Scientist: The target is U6 snRNA-associated Sm-like protein LSm8: MSQLMSYVDRRVSVIMNDGRLVVGTLRGLDQMTNIIMQACQERIFSEDDGVEVVNLGLYLIRGDNIAVVGLIDEEADKELDLDALRGEPLTPLTH

The starting nanobody, numbered sequentially along its chain, is: QVQLQESGGGLVQAGGSLRLSCAAAGRTDGSDAKGWFRQAPGKEREFVGTMLMGPGGAYYADSVKGRFIISRDNAKNTVYLQMNSLKPEDTAVYYCAAAPGEGSPHRGDEYWGQGTQVTVSS

The predicted pose of the binder on its target:
């Protein structure tokens, strides 16, 4: 709870329990760790194609569906060539 | 499906107060989060604050923190923005938005009202 508050107004990546990866600007949270993010995009990895970006806009994620939240290094993220990246999609409970 | 209507805008002197309302119609009950945004002429839409359904769920942009208060009346399905100590820099069209949850992960699901003008004179 308190650590996540320090991420407010920062770009974050969220890995959800079902394996989805959502990137967006954190704009609020509640005591149940539900979060609202702005300018969200889902990033979908595949082995054969580049990362597909699905724009979500303003988006609510329930706290019980959050697996990992991390700060985005925006300079490093700008250097990624999403069209060239490949990887297996995440699945629930990776590792 | 979700219809949002802002009201309560107007002309007010600096230092004054206004209360905006955002009434929701349709199927937004339950887990929807609401946000307030604003757009001054020639600028990009700016985040003002959000309200989630759970305890402690209100959060504000630094530029309005301590002056603006978001509240809700669940019986009326309405979210409010109480704006105090208004400054000329607060002049903008104010928008209410509703955020869908991950249970509706499809494209373009966020909803915006048509906006209400707030003008703060010096």
């Amino acid at each position: 709870m308190s650590q996540l508050m320090s991420y407010v107004d920062r770009r974050v990546s969220v890995i959800m329990n079902d394996g989805r990866l959502v990137v967006g600007t954190l704009r609020g949270l509640d005591q149940m760790t539900n979060i609202i993010m702005q300018a969200c995009q889902e990033r979908i990895f595949s082995e054969d194609d580049g990362v597909e970006v699905v724009n979500l806009g303003l988006y609510l994620i329930r706290g019980d569906n959050i697996a990992v939240v991390g700060l985005i290094d925006e300079e490093a993220d700008k250097e990624l060539d999403l069209d060239a990246l490949r990887g297996e999609p995440l699945t629930p409970l990776t590792h | 499906q979700v219809q949002l209507q802002e009201s309560g805008g107007g002309l007010v002197q600096a230092g004054g107060s206004l209360r905006l309302s955002c009434a929701a119609a349709g199927r937004t009950d339950g887990s929807d989060a609401k946000g307030w945004f604003r757009q001054a002429p020639g600028k990009e839409r700016e985040f003002v604050g959000t309200m989630l359904m759970g305890p402690g769920g209100a959060y504000y942009a630094d530029s309005v923190k301590g002056r603006f208060i978001i509240s809700r009346d669940n019986a009326k399905n309405t979210v409010y923005l109480q704006m105090n100590s208004l400054k000329p820099e607060d002049t903008a069209v104010y928008y209410c938005a509703a955020a869908p949850g991950e249970g509706s992960p499809h494209r373009g699901d966020e909803y915006w009202g048509q906006g209400t003008q707030v003008t703060v004179s010096s």

Colleague: Every structure and outcome here is computed, with no binding measured.

Scientist: What happens with glycine in place of the nanobody's Thr50, alanine in place of Gly57 and valine in place of Tyr59? In CDR2, Thr50 hydrogen-bonds to the target's Arg27 backbone and touches Ile36, while Tyr59 meets its Val8 and Gly28.

Colleague: This variant is predicted to bind more weakly, with no reliable pose. Shortening two contacting side chains may cost surface.

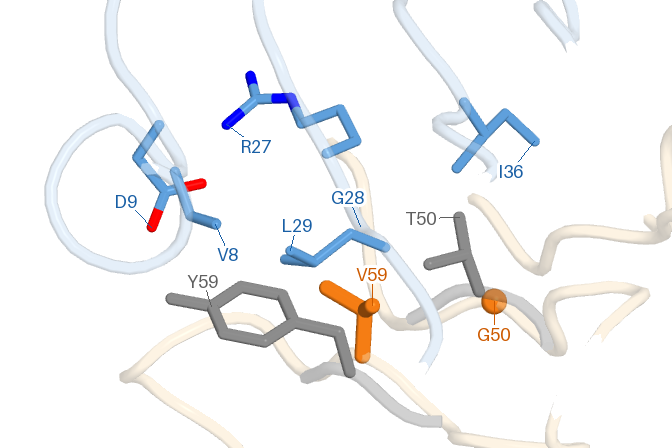
Valine in place of Tyr59 and glycine in place of Thr50, overlaid on the earlier pose near target Val8, Arg27 and Ile36, with old side chains gray, new ones orange and target residues blue. Dashes in these pictures mark polar contacts in a single prediction; the text follows the consensus of the predictions, so the two can differ.

Scientist: And asparagine in place of Gly54, glutamate in place of Ala98 and lysine in place of Glu102? Gly54's backbone bonds to target Asp30; Glu102, in CDR3, hydrogen-bonds to target Leu60, Arg62 and Asn65.

Colleague: It is predicted to bind much more weakly, and its placement is uncertain. Lysine may be unwelcome beside the target's positive Arg62.

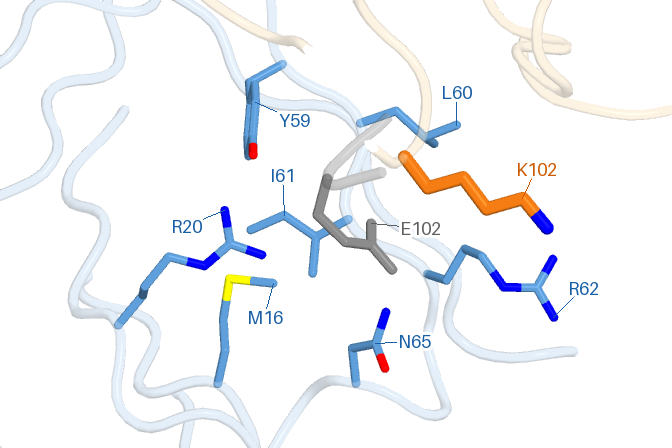
Lysine in place of Glu102, near target Arg62 and Asn65.

Scientist: What about isoleucine in place of Asp32, phenylalanine in place of Ala33 and methionine in place of Gly57? CDR1's Ala33 rests on target Leu60; the others only graze the target.

Colleague: Expect it to bind far more weakly. No dependable pose emerges, so crowding by the ring is only a guess.

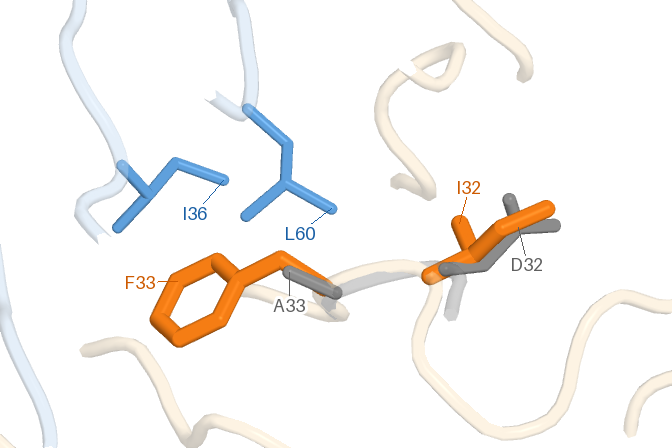
Phenylalanine in place of Ala33 and isoleucine in place of Asp32, near target Ile36 and Leu60.

Scientist: How about tyrosine in place of Leu52, glutamine in place of Glu102 and methionine in place of Ser104? Leu52 lies across target residues 28–30 and 34–36, Glu102 makes those hydrogen bonds, and Ser104 has no lasting partner.

Colleague: That one is predicted to bind much more weakly, without a settled pose. A buried hydroxyl or the lost charge could be responsible.

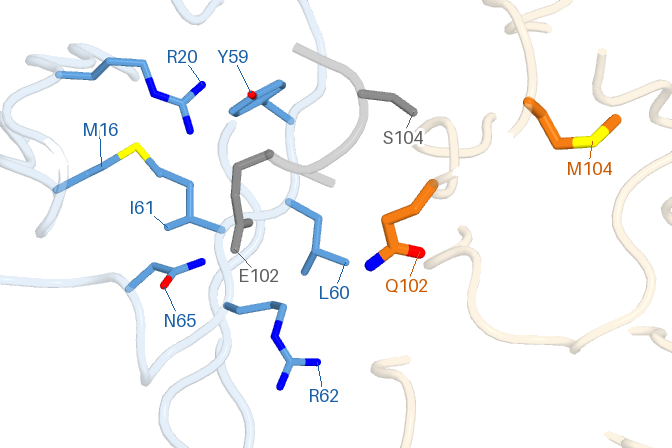
Glutamine in place of Glu102 and methionine in place of Ser104, overlaid on the earlier pose near target Arg62 and Asn65.

Scientist: And alanine in place of Ser31, arginine in place of Ala33 and isoleucine in place of Pro55? Ala33 touches target Leu60, and Pro55 pairs backbones with target Gln31.

Colleague: The model has it binding far more weakly and cannot place it reliably. Arginine probably suits this hydrophobic patch poorly.

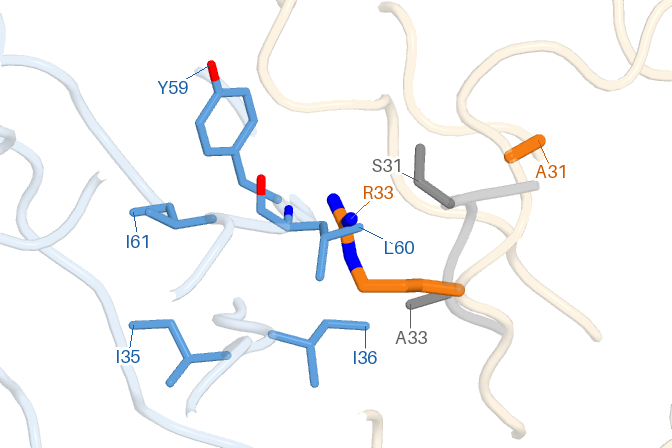
Arginine in place of Ala33 and alanine in place of Ser31, overlaid on the earlier pose near target Ile36 and Leu60.

Scientist: What of phenylalanine in place of Leu52 and tyrosine in place of Gly101? Leu52 covers the target from Gly28 to Asp30 and Asn34 to Ile36; Gly101 skims target Tyr59 and Leu60.

Colleague: The pair is predicted to bind more tightly and becomes the incumbent. Phe52 keeps those contacts and adds target Leu60, while Tyr101 meets target Leu60 and Arg62. The rings probably bury more surface, although the backbone bonds from Gly54 and Pro55 disappear.

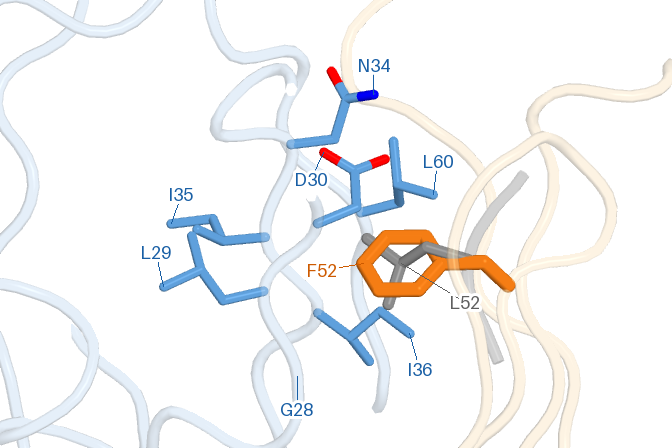
Phenylalanine in place of Leu52, near target Gly28, Ile36 and Leu60.

Scientist: Does serine in place of Pro55, with asparagine in place of Gly108, matter? They brush the target's Asp30 and its Asn55 and Leu56, respectively.

Colleague: It is predicted to bind about as tightly, so the incumbent stays. Neither new residue engages much, suggesting peripheral positions.

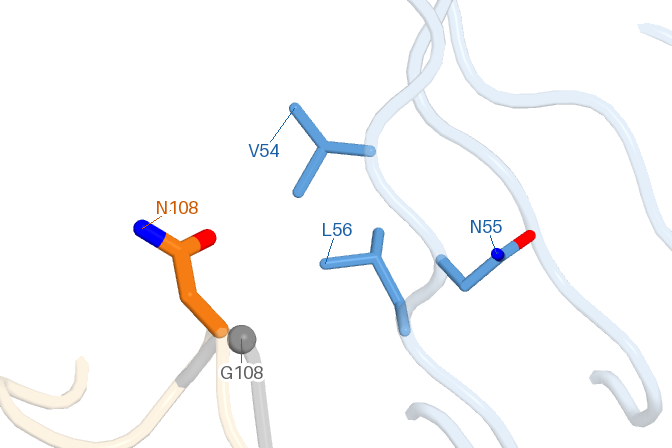
Asparagine in place of Gly108, near target Asn55 and Leu56.

Scientist: Suppose we have valine in place of Ala33, serine in place of Pro55 and valine in place of Ala99? Ala33 now touches target Ile36, Pro55 grazes Asp30, and CDR3's Ala99 meets target Leu58 and Tyr59.

Colleague: This combination is predicted to bind more weakly. The nanobody shifts, both valines meet target Leu60, and Thr50 loses its contacts. Adding both branches in this setting may disturb the fit.

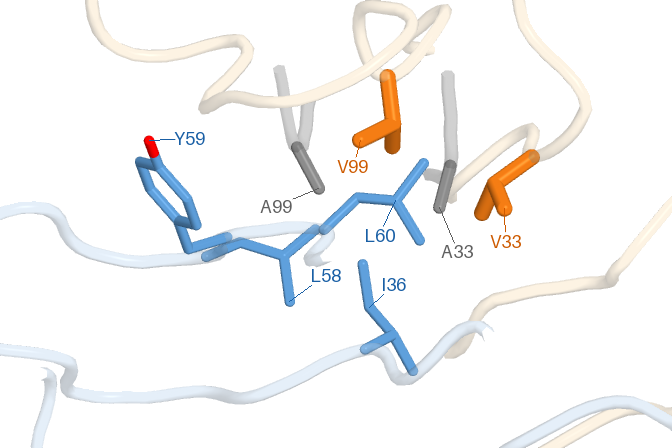
Valine in place of both Ala99 and Ala33, near target Ile36, Leu58 and Leu60.

Scientist: And lysine in place of Gly35, valine in place of Thr50 and phenylalanine in place of Tyr59? Gly35 barely reaches target Leu58; Thr50 and Tyr59 hydrogen-bond to the target's Arg27 backbone and Asp9, respectively.

Colleague: The prediction is that it binds far more weakly, with no trustworthy pose. Two hydroxyls go, and lysine may not fit.

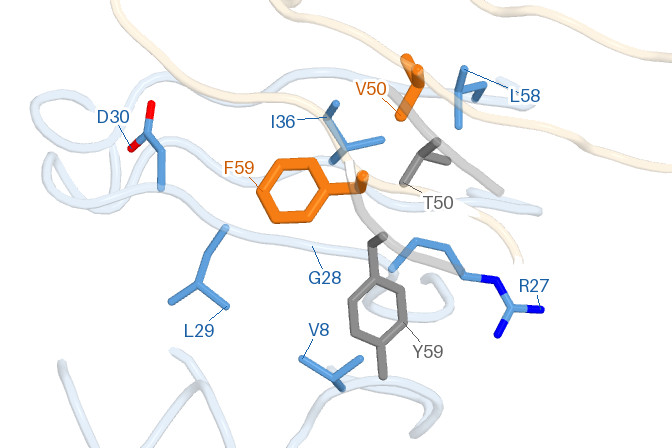
Phenylalanine in place of Tyr59 and valine in place of Thr50, near target Val8, Arg27 and Ile36.

Scientist: What about isoleucine in place of Gly57, valine in place of Ala99 and aspartate in place of Gly103? Ala99 contacts target Leu58 and Tyr59; neither glycine has a steady partner.

Colleague: Together they are predicted to bind more tightly, giving a new incumbent. Ile57 meets target Asp30, Val99 adds target Leu60, and Asp103 forms a salt bridge with target Arg62. Packing and charge pairing may both help; valine at 99 was also in a weaker variant, so context seems to matter.

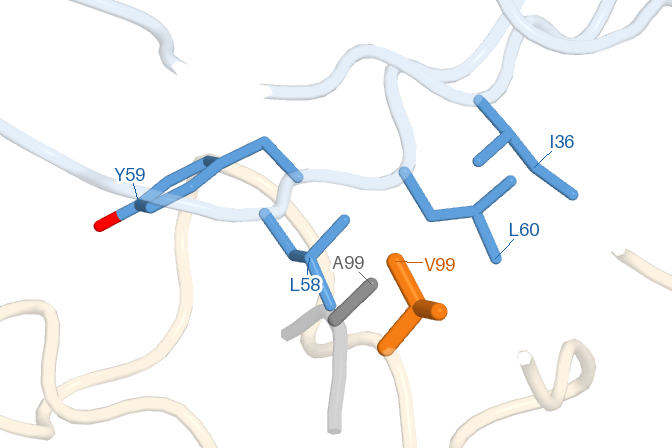
Valine in place of Ala99, near target Leu58, Tyr59 and Leu60.

Scientist: And leucine in place of Ser31, valine in place of Ala33 and alanine in place of Glu110? Ser31 is free, Ala33 touches target Ile36 and Leu60, and Glu110 bonds to the target's Leu58 backbone.

Colleague: Predicted to bind more tightly, this takes over as incumbent. Leu31 stays free, Val33 keeps both partners, and Ala110 touches target Leu58 without the bond. Tyr101 gains a hydrogen bond to target Asn34, while Thr50 loosens. The contacts leave unclear why the two valines now work together.

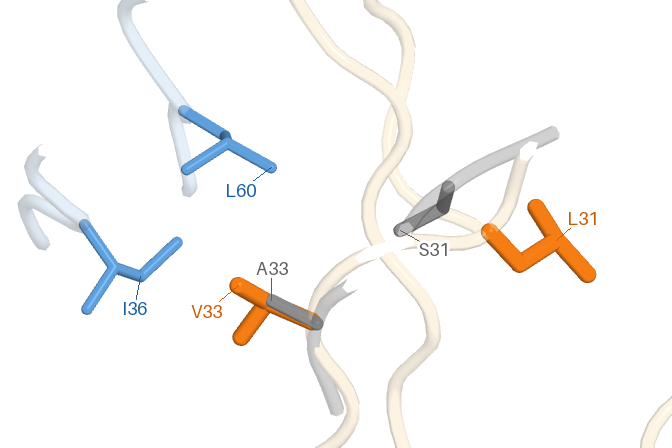
Valine in place of Ala33 and leucine in place of Ser31, with target Ile36 and Leu60.

Scientist: How does it fare with leucine in place of Phe52, isoleucine in place of Val99 and glutamate in place of Gly108? Phe52 spans target residues 28–30 and 34–36, and Val99 covers target Ile36 and residues 58–60.

Colleague: It is expected to bind much more weakly. Leu52 loses target residues 34–36, Ile99 loses target Tyr59, and Glu108 finds no partner. Reduced packing is a plausible cause.

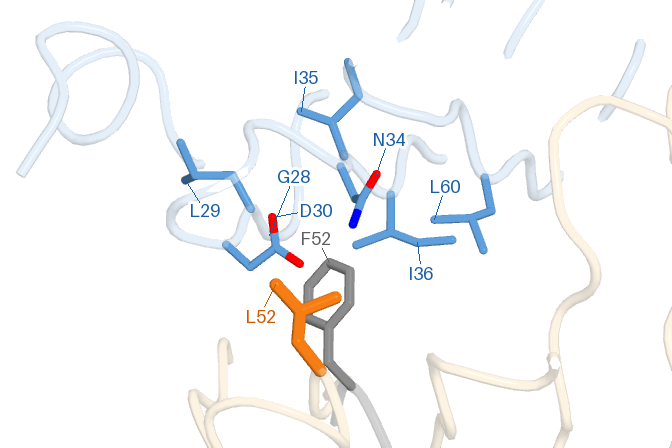
Leucine in place of Phe52, near target Asn34, Ile35 and Ile36.

Scientist: And aspartate in place of Pro55, phenylalanine in place of Tyr59 and arginine in place of Glu102? Pro55 grazes target Asp30, Tyr59 now bonds to the target's Leu29 backbone, and Glu102 retains its hydrogen bonds.

Colleague: That variant is predicted to bind more weakly. Asp55 faces a like charge in target Asp30, Phe59 keeps its packing but loses the bond, and Arg102 disengages. Each could contribute.

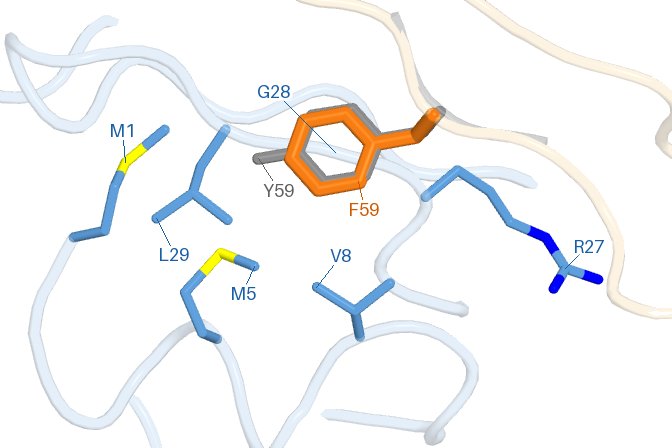
Phenylalanine in place of Tyr59, near target Met5, Val8 and Leu29.

Scientist: What about histidine in place of Phe52, with methionine in place of both Pro100 and Ala110? Phe52 covers its usual patch, Pro100 skims target Leu60, and Ala110 touches target Leu58.

Colleague: Far more weakly is how the model has it binding, with no secure pose. Histidine may be too polar, and losing proline could loosen CDR3.

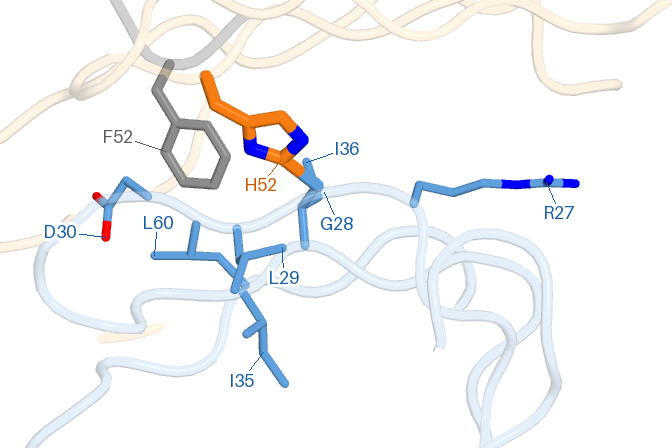
Histidine in place of Phe52, near target Leu29, Ile35 and Ile36.

Scientist: And asparagine in place of Val99, arginine in place of Tyr101 and tyrosine in place of Glu102? These line the target's stretch from Leu58 to Arg62, also reaching its Asn34, Ile36 and Asn65.

Colleague: It is predicted to bind much more weakly. Asn99 keeps only target Leu60, Tyr102 only target Arg62, and Arg101 nothing steady. Asp103's salt bridge also goes, so CDR3 seems to lose its hold.

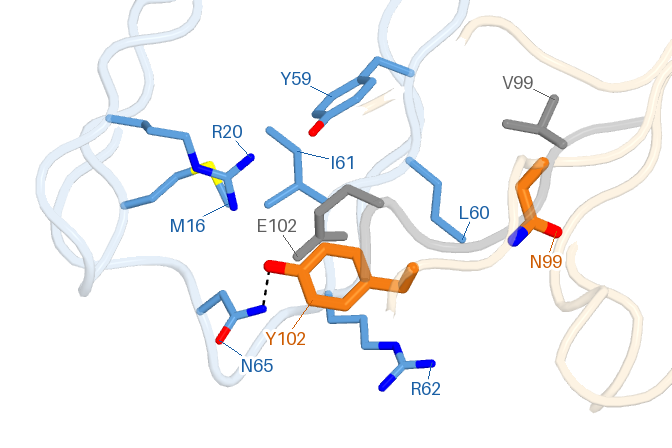
Tyrosine in place of Glu102 and asparagine in place of Val99, near target Leu60, Arg62 and Asn65.

Scientist: What happens with valine in place of Thr50, asparagine in place of Val99 and glutamate in place of Ala110? Thr50 now only grazes the target; Val99 and Ala110 share its Leu58.

Colleague: The model expects it to bind more weakly. Asn99 and Glu110 both bond to the target's Leu58 backbone, but Asp103's salt bridge is lost. The added bonds may not repay putting a polar group among hydrophobic ones.

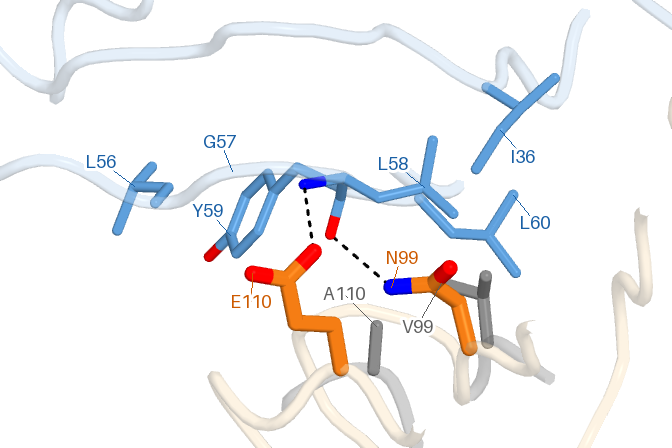
Asparagine in place of Val99 and glutamate in place of Ala110, near target Ile36, Leu58 and Leu60.

Scientist: And histidine in place of Phe52, isoleucine in place of Pro100 and arginine in place of Glu102? Phe52 touches six target residues, Pro100 skims target Leu60, and Glu102 bonds around target Arg62.

Colleague: This is predicted to bind far more weakly. The pose moves, His52 retains only target Leu29 and Asp30, and the other two disengage. Both the CDR2 and CDR3 footholds appear weakened.

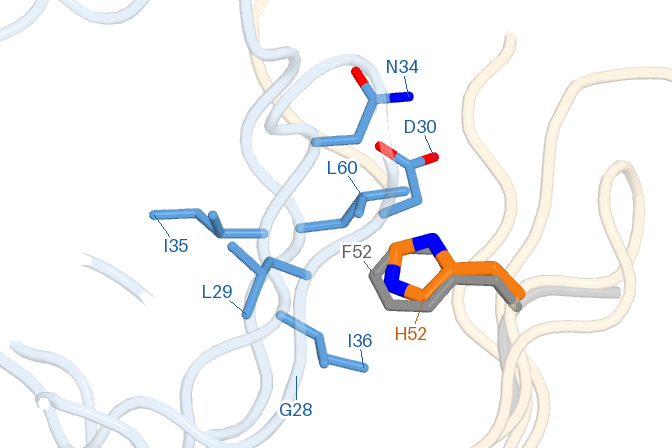
Histidine in place of Phe52, near target Leu29, Asp30 and Ile36.

Scientist: What of leucine in place of Val33, asparagine in place of Ile57 and glutamine in place of Tyr59? Val33 touches target Ile36 and Leu60, Ile57 meets Asp30, and Tyr59 covers target Met5, Val8 and residues 27–29.

Colleague: It is predicted to bind much more weakly. Leu33 loses target Leu60, and Asn57 hardly reaches Asp30. Gln59 keeps the backbone bond to target Leu29 but little packing, suggesting that the ring matters.

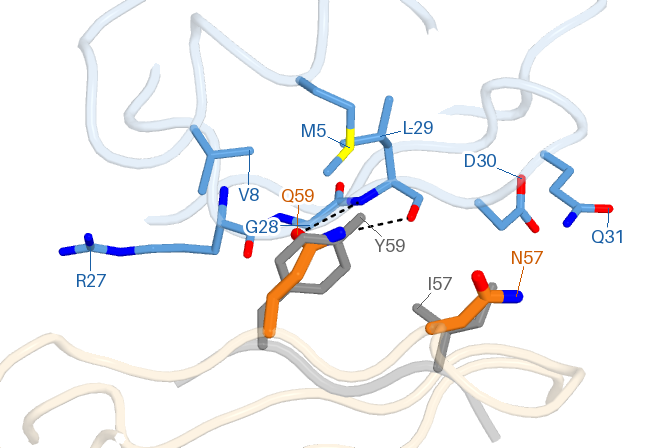
Glutamine in place of Tyr59 and asparagine in place of Ile57, near target Val8, Leu29 and Asp30.

Scientist: Which design is best overall?

Colleague: The incumbent carrying Leu31, Val33, Phe52, Ile57, Val99, Tyr101, Asp103 and Ala110. It is predicted to bind far more tightly than the start, with a confidently modelled interface: QVQLQESGGGLVQAGGSLRLSCAAAGRTDGLDVKGWFRQAPGKEREFVGTMFMGPGIAYYADSVKGRFIISRDNAKNTVYLQMNSLKPEDTAVYYCAAVPYEDSPHRGDAYWGQGTQVTVSS

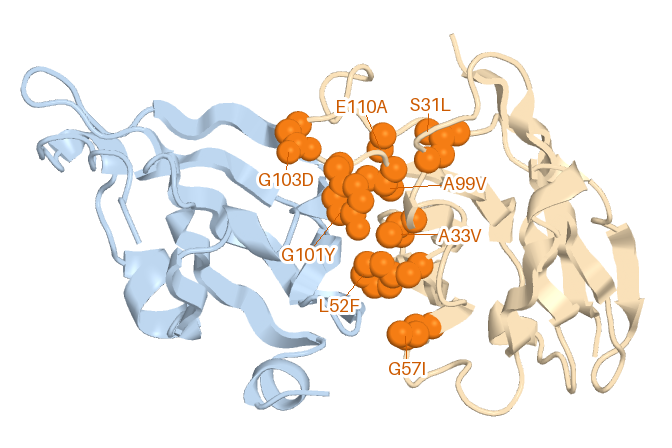
The final complex, with the target pale blue, the nanobody pale orange and side chains that differ from the start as orange spheres.

Scientist: What does this target want from a binder?

Colleague: The predictions favor hydrophobic cover for the target's Ile36, Leu58 and Leu60, supplied by compact valines at nanobody positions 33 and 99, with framework Phe37 and Trp112 also on Leu58. They favor phenylalanine at 52 and tyrosines at 59 and 101, which combine broad packing with hydrogen bonds. Near the target's Arg62 and Asn65, they favor acidic Glu102 and Asp103.

They disfavor large residues at 33, polar ones at 52 or 99, replacing Glu102, and perhaps an acid beside the target's Asp30. Because substitutions always came in groups, each single-position preference remains an inference.